Client: A lysine on one strand of my target sits right among the binder's light-chain loops. The target is an immunoglobulin V-set domain-containing protein from common carp, and the binder is an antibody Fv.

Target sequence: MEGESVTLNTDVTEIHKHDDILWKYGAEKSLIAKINQETGNSSTYDVPDGRFRDRLKLDDQTGSLTITNITTQHAGLYEVKIAAAKLSSKTFILSVFQRGQCLE

Starting design: VH: EVQLQQSGAELVRPGALVKLSCKASGFSITDYEMHWVKQRPEQGLEWIGRIYARDGSIIYDPKFQGKASITADTSSNTAYLQLSSLTSEDTAVYYCARPLRLTVVGALGYWGQGTSVTVSS VL: DIQMTQSPASLSVSVGETVTITCRASENINDYLAWYQQKQGKSPQLLVYAADFLVDGVPSRFSGSGSGTQYSLKINSLQSEDFGNYYCQHAYLGELMTFGGGTKLEIK

Predicted complex (target, then binder):
Amino acid sequence: MEGESVTLNTDVTEIHKHDDILWKYGAEKSLIAKINQETGNSSTYDVPDGRFRDRLKLDDQTGSLTITNITTQHAGLYEVKIAAAKLSSKTFILSVFQRGQCLE
Amino acid sequence: EVQLQQSGAELVRPGALVKLSCKASGFSITDYEMHWVKQRPEQGLEWIGRIYARDGSIIYDPKFQGKASITADTSSNTAYLQLSSLTSEDTAVYYCARPLRLTVVGALGYWGQGTSVTVSS
Amino acid sequence: DIQMTQSPASLSVSVGETVTITCRASENINDYLAWYQQKQGKSPQLLVYAADFLVDGVPSRFSGSGSGTQYSLKINSLQSEDFGNYYCQHAYLGELMTFGGGTKLEIK
Repeated sequence: MEGESVTLNTDVTEIHKHDDILWKYGAEKSLIAKINQETGNSSTYDVPDGRFRDRLKLDDQTGSLTITNITTQHAGLYEVKIAAAKLSSKTFILSVFQRGQCLE
Repeated sequence: EVQLQQSGAELVRPGALVKLSCKASGFSITDYEMHWVKQRPEQGLEWIGRIYARDGSIIYDPKFQGKASITADTSSNTAYLQLSSLTSEDTAVYYCARPLRLTVVGALGYWGQGTSVTVSS
Repeated sequence: DIQMTQSPASLSVSVGETVTITCRASENINDYLAWYQQKQGKSPQLLVYAADFLVDGVPSRFSGSGSGTQYSLKINSLQSEDFGNYYCQHAYLGELMTFGGGTKLEIK
């Protein structure tokens, strides 16, 4: 729903030292978030049109991504890639519906 | 701080044997695989093999089987590469390297400065 | 044994251009692919691991992509310090970690 927050869960209980997490968005696979546990760095990134500015939160324990105040511009394909004991990935398709604005 | 300090340059005769060293600091070689890479003058990188000192396992590229012998001394935190029956084909720089991560992702994040071996008749 | 075929072998380009270097594996390597830069007289430096993870401190103009048997390293807005040699590698611990043949990136 537009205006709400959504959390994309990695299903990881705890990120360990040497684990890395990468979040990508869209068909162009733009980098929007990453965690490097060895250095302690976590970062979120915007795309050129600014749609993610101040809207991304990264959970340091699980690597799950929260998108706040979502709009239809945030719809699309999200992918998390986890480099832990093995490489794994998970894909999310986010659908965003406008609130029931009806001109009847 | 992770560092790999390699032994000095070697000038050796054909048929001889050389043993190169790679002293690690900032980590224990029992925790990470230690890898060796060859680079001939003006040529690309060739993976030689690796040792995992924790379990003693060693893997060689088939091209180096019988040529290279990789060992480790955990008490001195040092890995070794021994090259036997040297020929002009063994003239190269030899690098030791360590993986970036403690996972199956084998990308080599830390490299020694290289040791030049020149085989000259 | 996994063979890594890297192309092109050399490339002559100008500062500011965008370049793409490719690496083909003889079988599916499941994103266990690394990219290295080596400048003349220096040790190799890791740029990318696991196909598309960028090492901290590497400029964002570098990016890795690909899956399965086909992988690429892209350099946007090439800088003068980017010239040198580039290598891909099948980088999976416990297996043969074969390098590609290399790509020499030169100033046009």

Consultant: That lysine is target K81. Numbering runs sequentially along each chain, with no antibody scheme, and I mark binder residues as heavy or light. Every structure and binding outcome here is computed by a predictive model, and none is measured.

Client: Does the first mutation, heavy V104->T, impair binding?

Consultant: No, it improves predicted binding and enters the working design. In CDR-H3, valine only grazes target A85 and K86. Threonine is similar in size but adds a hydroxyl, and both its side chain and its backbone hydrogen-bond to the backbone of target A85, which probably explains the gain.

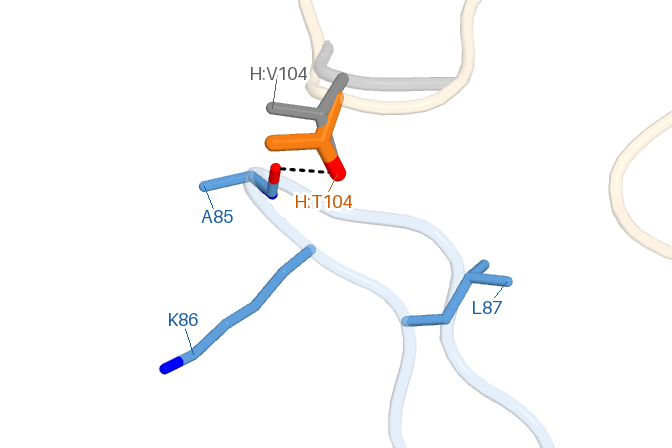
Heavy V104->T beside target A85, K86 and L87, with the old side chain gray, the new one orange and target residues blue. Each close-up shows one of several predicted models, with close polar atoms joined by dashes; some don't hold up in repeat predictions, and the text doesn't count them.

Client: Is the light F53->P variant worse at binding than the working design?

Consultant: Yes, it is predicted to be worse. This CDR-L2 phenylalanine lies across target D20, I21, L22, K81 and A83, while proline reaches only L22 and K81. Other contacts go too, including the hydrogen bond from light D56 to target N36. Proline seems too compact to cover the patch.

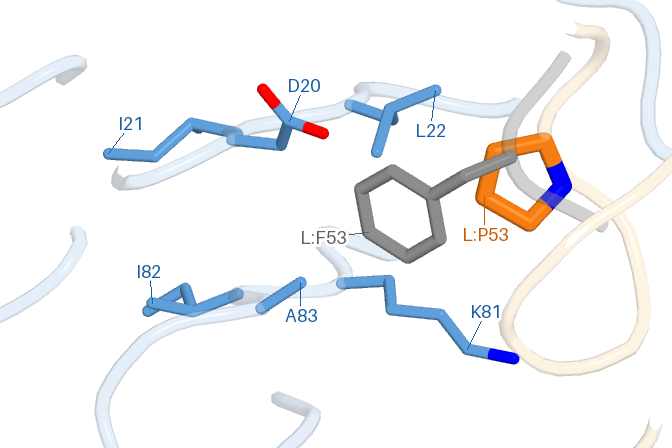
Light F53->P with target D20, I21, L22, K81 and A83.

Client: If we introduce heavy Y32->D, should we expect the binder to improve?

Consultant: No, expect a decline. The CDR-H1 tyrosine only brushes target H18, and aspartate makes no lasting contact. Heavy L102 stops resting against that histidine, although heavy R101 gains a hydrogen bond to its backbone. The tyrosine may help position CDR-H3.

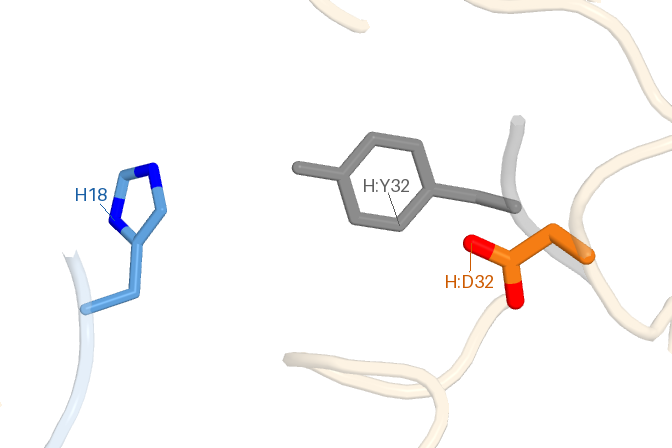
Heavy Y32->D near target H18.

Client: Any binding penalty from heavy T104->W?

Consultant: Yes, a large predicted penalty. Threonine hydrogen-bonds to the backbone of target A85, whereas the tryptophan variant cannot be placed reliably on the target. Since valine also fits here without those bonds, excess bulk is the likelier cause.

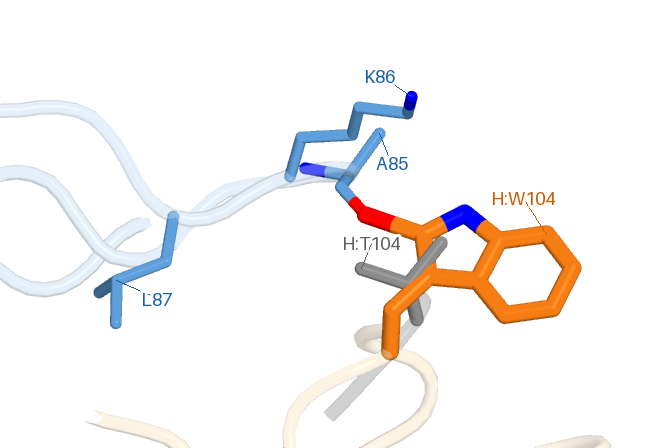
Heavy T104->W beside target A85, K86 and L87.

Client: Does light F53->L improve binding, or is it a liability?

Consultant: It's a predicted liability. Leucine keeps contact with target L22 and K81 but gives up D20, I21 and A83. Being hydrophobic is apparently not enough to replace a broad, flat ring.

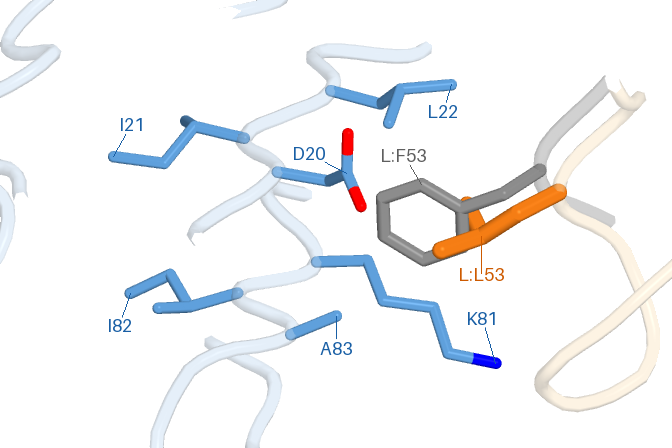
Light F53->L among target D20, I21, L22, K81 and A83.

Client: Is light D56->F likely to be harmful to binding?

Consultant: Yes, it is predicted to be harmful. In the working design, this CDR-L2 aspartate hydrogen-bonds to target N36 and T39. Phenylalanine cannot make those bonds and simply leans on T39, which suggests this spot prefers a polar partner.

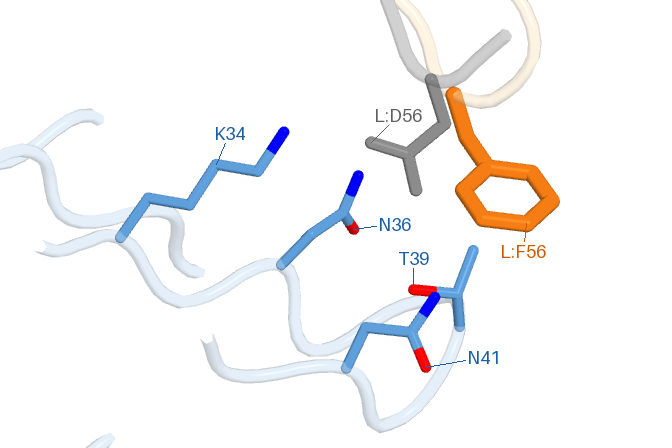
Light D56->F with target K34, N36, T39 and N41.

Client: Does light F53->V impair binding?

Consultant: Yes, modelled binding is impaired. Of the target patch under the ring, valine touches only L22, and light D31 also stops nestling against target K81. The short, branched side chain probably lacks the reach.

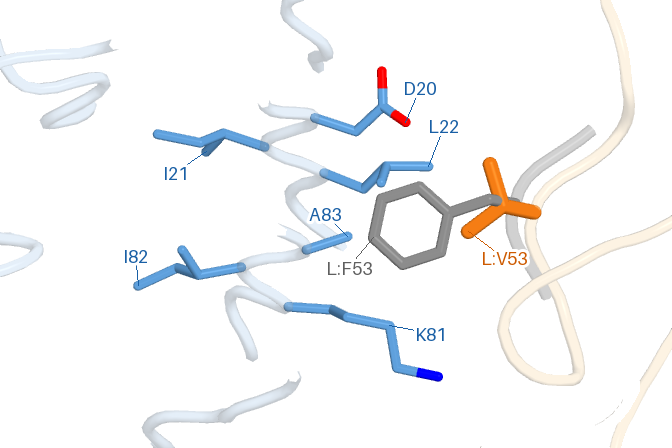
Light F53->V beside target D20, I21, L22, K81 and A83.

Client: Is the light D52->R variant worse than the working design?

Consultant: Yes, its predicted binding is far worse. This CDR-L2 aspartate forms salt bridges with target K24 and K81. With arginine, no trustworthy bound arrangement emerges, plausibly because a long, positive side chain now faces positive lysines.

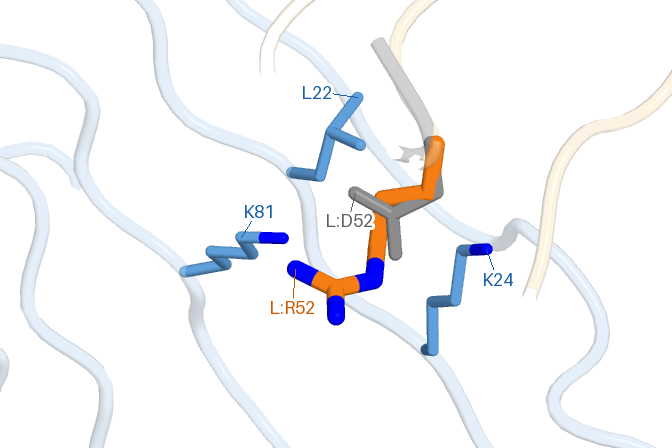
Light D52->R, laid onto the earlier design's pose, with target L22, K24 and K81.

Client: If we introduce light Y32->N, should we expect an improvement?

Consultant: No, expect a steep decline. This CDR-L1 tyrosine rests against target L87 and hydrogen-bonds to its backbone. The asparagine variant's placement is too uncertain to read contacts from, but so short a side chain is unlikely to do both jobs.

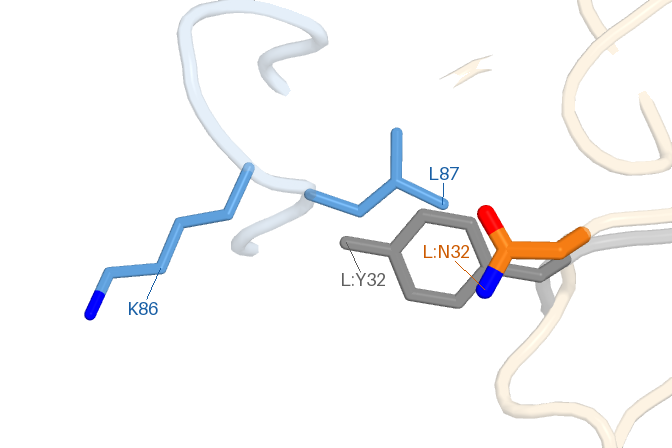
Light Y32->N near target K86 and L87.

Client: Any binding penalty from light F53->K?

Consultant: Yes, a severe one is predicted. The ring's broad contact around target L22 gives way to a complex that cannot be modelled with confidence. Lysine removes the aromatic surface and brings positive charge near target K81, and both may contribute.

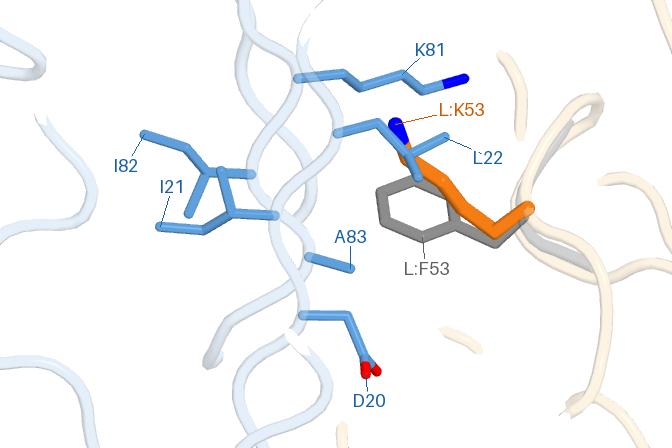
Light F53->K, laid onto the earlier design's pose, with target D20, I21, L22, K81 and A83.

Client: Does light Y92->K improve binding, or is it a liability?

Consultant: It improves predicted binding, and joins heavy T104 in the working design. Neither tyrosine nor lysine at this CDR-L3 position touches the target consistently, and the bond between the backbones of heavy T104 and target A85 drops out. The contacts don't explain this gain.

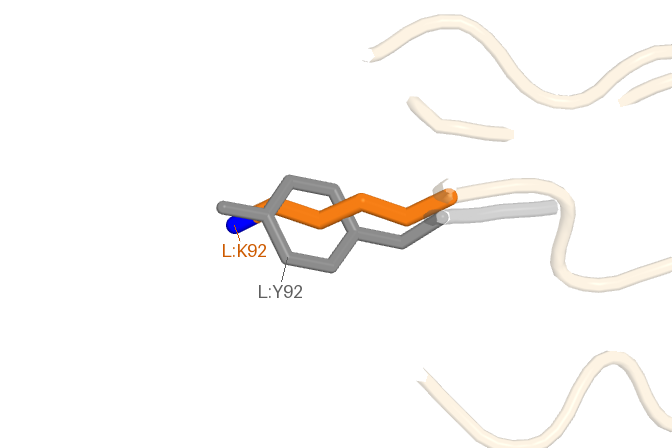
Light Y92->K, with no target residue close enough to draw.

Client: Is light Y32->D likely to be harmful?

Consultant: Yes, it is expected to be very harmful. Tyrosine's packing and hydrogen bond with target L87 both vanish, and aspartate finds no stable contact in return. As in the asparagine trial, a small polar group seems a poor substitute for a ring tipped with a hydroxyl.

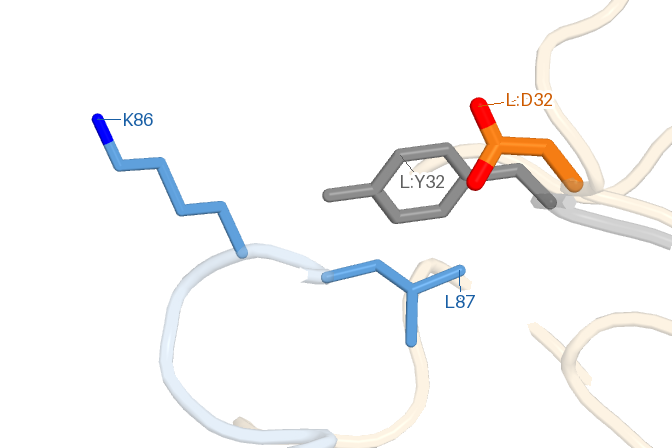
Light Y32->D near target K86 and L87.

Client: Does light D31->N impair binding?

Consultant: Yes, computed binding is impaired. The CDR-L1 aspartate lies against target K81 and forms a salt bridge with it, while asparagine merely skims K81 and L87. Light A50 also loses its backbone hydrogen bond to that lysine. The two side chains are nearly the same shape, so charge is probably what matters.

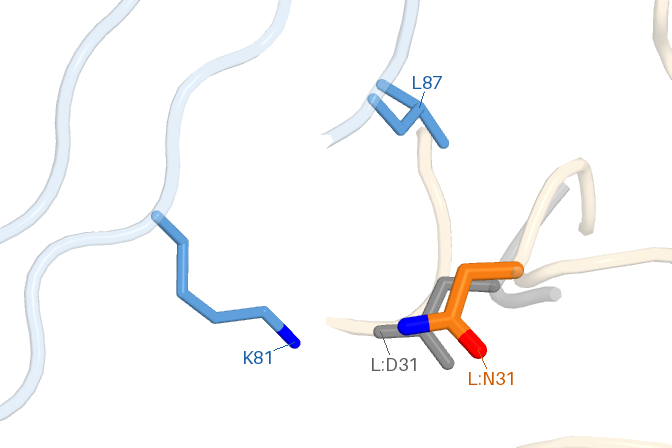
Light D31->N beside target K81 and L87.

Client: Is the light D52->S variant worse than the working design?

Consultant: Yes, far worse in the prediction. Salt bridges to target K24 and K81 shrink to a hydrogen bond with K81, which also loses its packing with light D31 and its bond to light A50. With neutral serine and positive arginine both faring badly, this position appears to need negative charge.

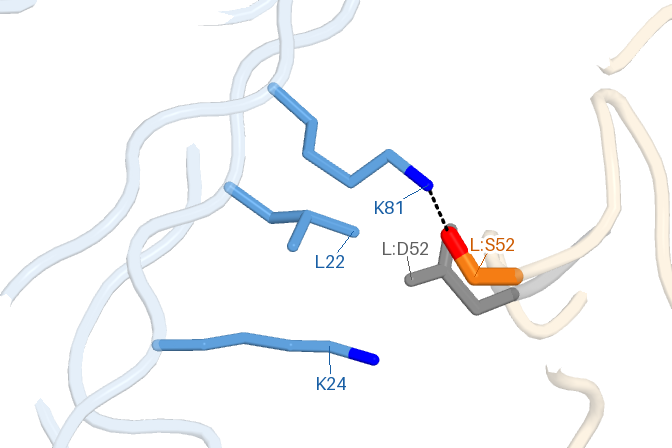
Light D52->S with target L22, K24 and K81.

Client: If we introduce heavy L102->P, should we expect the binder to improve?

Consultant: Yes, improvement is expected, and the working design takes it on. Proline still sits against target H18, though it lacks leucine's backbone hydrogen bond to it. Next door, heavy T103 gains a hydrogen bond to the backbone of target A84. Proline restricts backbone motion, so it may hold CDR-H3 in a suitable shape.

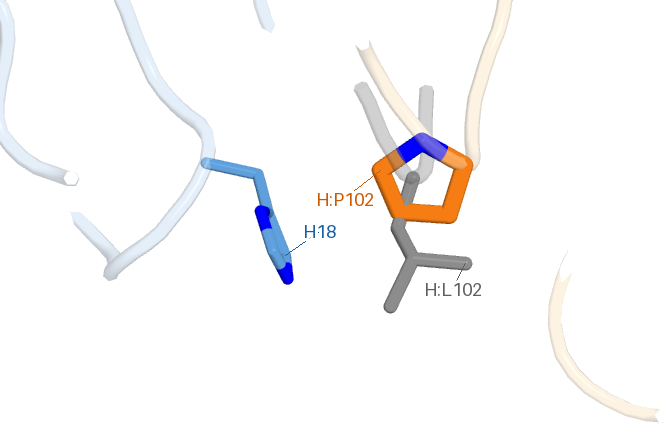
Heavy L102->P beside target H18.

Client: Any binding penalty from light A50->W?

Consultant: Yes, a large computed penalty. This CDR-L2 alanine touches target L87 and bonds through its backbone to K81. Tryptophan keeps both contacts and adds packing against target K81 and S88, but the binder shifts. Despite new CDR-H3 contacts elsewhere, heavy R101 and P102 lose their packing with target H18, and the arginine loses its salt bridge to target D20. The bulk seems to lever the binder out of place.

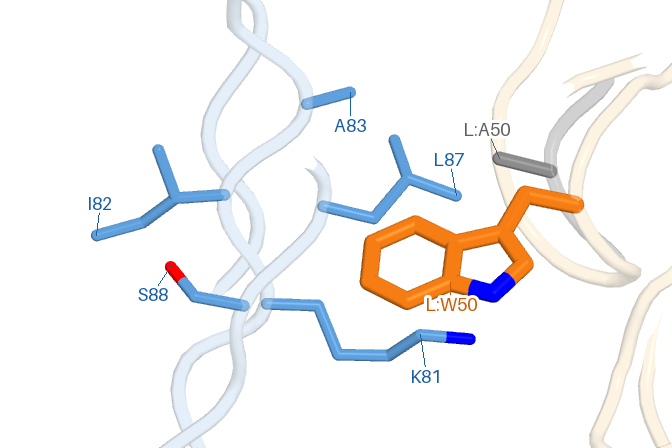
Light A50->W among target K81, I82, A83, L87 and S88.

Client: Does light N30->D improve binding, or is it a liability?

Consultant: It improves modelled binding and is carried forward. Both asparagine and aspartate at this CDR-L1 position only graze target L87, so direct contacts don't account for it. Extra negative charge might attract the target's lysines from a distance.

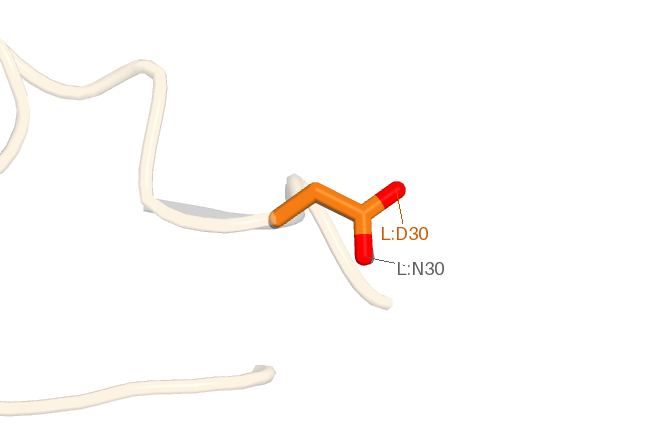
Light N30->D, with no target residue near enough to be shown.

Client: Is light F53->D likely to be harmful to binding?

Consultant: Yes, the predicted harm is large. Aspartate gains salt bridges to target K24 and K81, but keeps only L22 from the ring's packing. Heavy R101 also loses its contacts with target H18 and N36. New charge pairs apparently cannot make up for the aromatic surface.

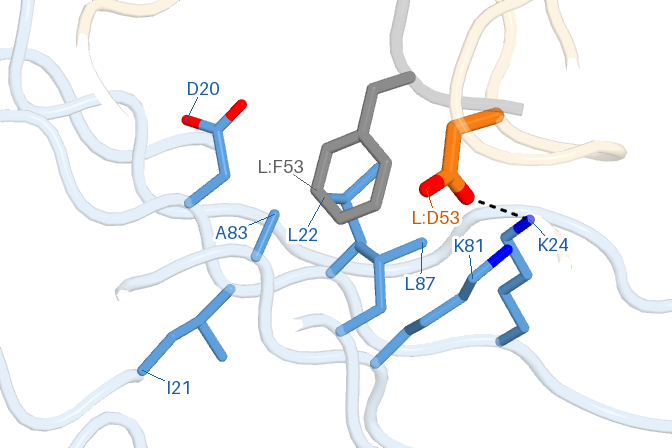
Light F53->D with target D20, I21, L22, K24, K81 and A83.

Client: Which design comes out best overall?

Consultant: The one carrying heavy V104->T + heavy L102->P + light N30->D + light Y92->K. It is predicted to bind far better than the starting design, and its interface is modelled with confidence.

Final design: VH: EVQLQQSGAELVRPGALVKLSCKASGFSITDYEMHWVKQRPEQGLEWIGRIYARDGSIIYDPKFQGKASITADTSSNTAYLQLSSLTSEDTAVYYCARPLRPTTVGALGYWGQGTSVTVSS VL: DIQMTQSPASLSVSVGETVTITCRASENIDDYLAWYQQKQGKSPQLLVYAADFLVDGVPSRFSGSGSGTQYSLKINSLQSEDFGNYYCQHAKLGELMTFGGGTKLEIK

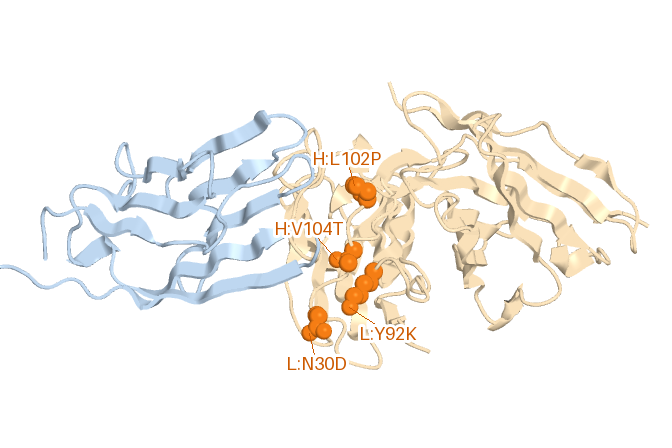
The whole final complex, with the target pale blue, the binder pale orange and side chains that differ from the start as orange spheres.

Client: So what does this target want from a binder?

Consultant: The predictions favor acidic side chains facing its lysines, with aromatic rings alongside. Light D52 pairs with target K24 and K81, and light D31 with target K81. Light D56 suits the polar patch of target K34, N36, T39 and N41. Light F53 covers the surface around target L22 and outperforms every replacement tried, while light Y32 gives target L87 both packing and a hydrogen bond.

In CDR-H3, they favor proline at heavy 102 against target H18, and a small hydroxyl-bearing residue at heavy 104 for the backbone of target A85. Heavy R101 forms salt bridges with target D20 and E38, though no trial tests it directly. Light D30 and K92 are favored too, for reasons the contacts leave open.

They disfavor bulk at light 50 or heavy 104, removing the negative charge at light 31, 52 or 56, and giving up the rings at light 32, light 53 or heavy 32. Above all, be wary of a mutation that gains contacts locally while loosening the rest of the interface.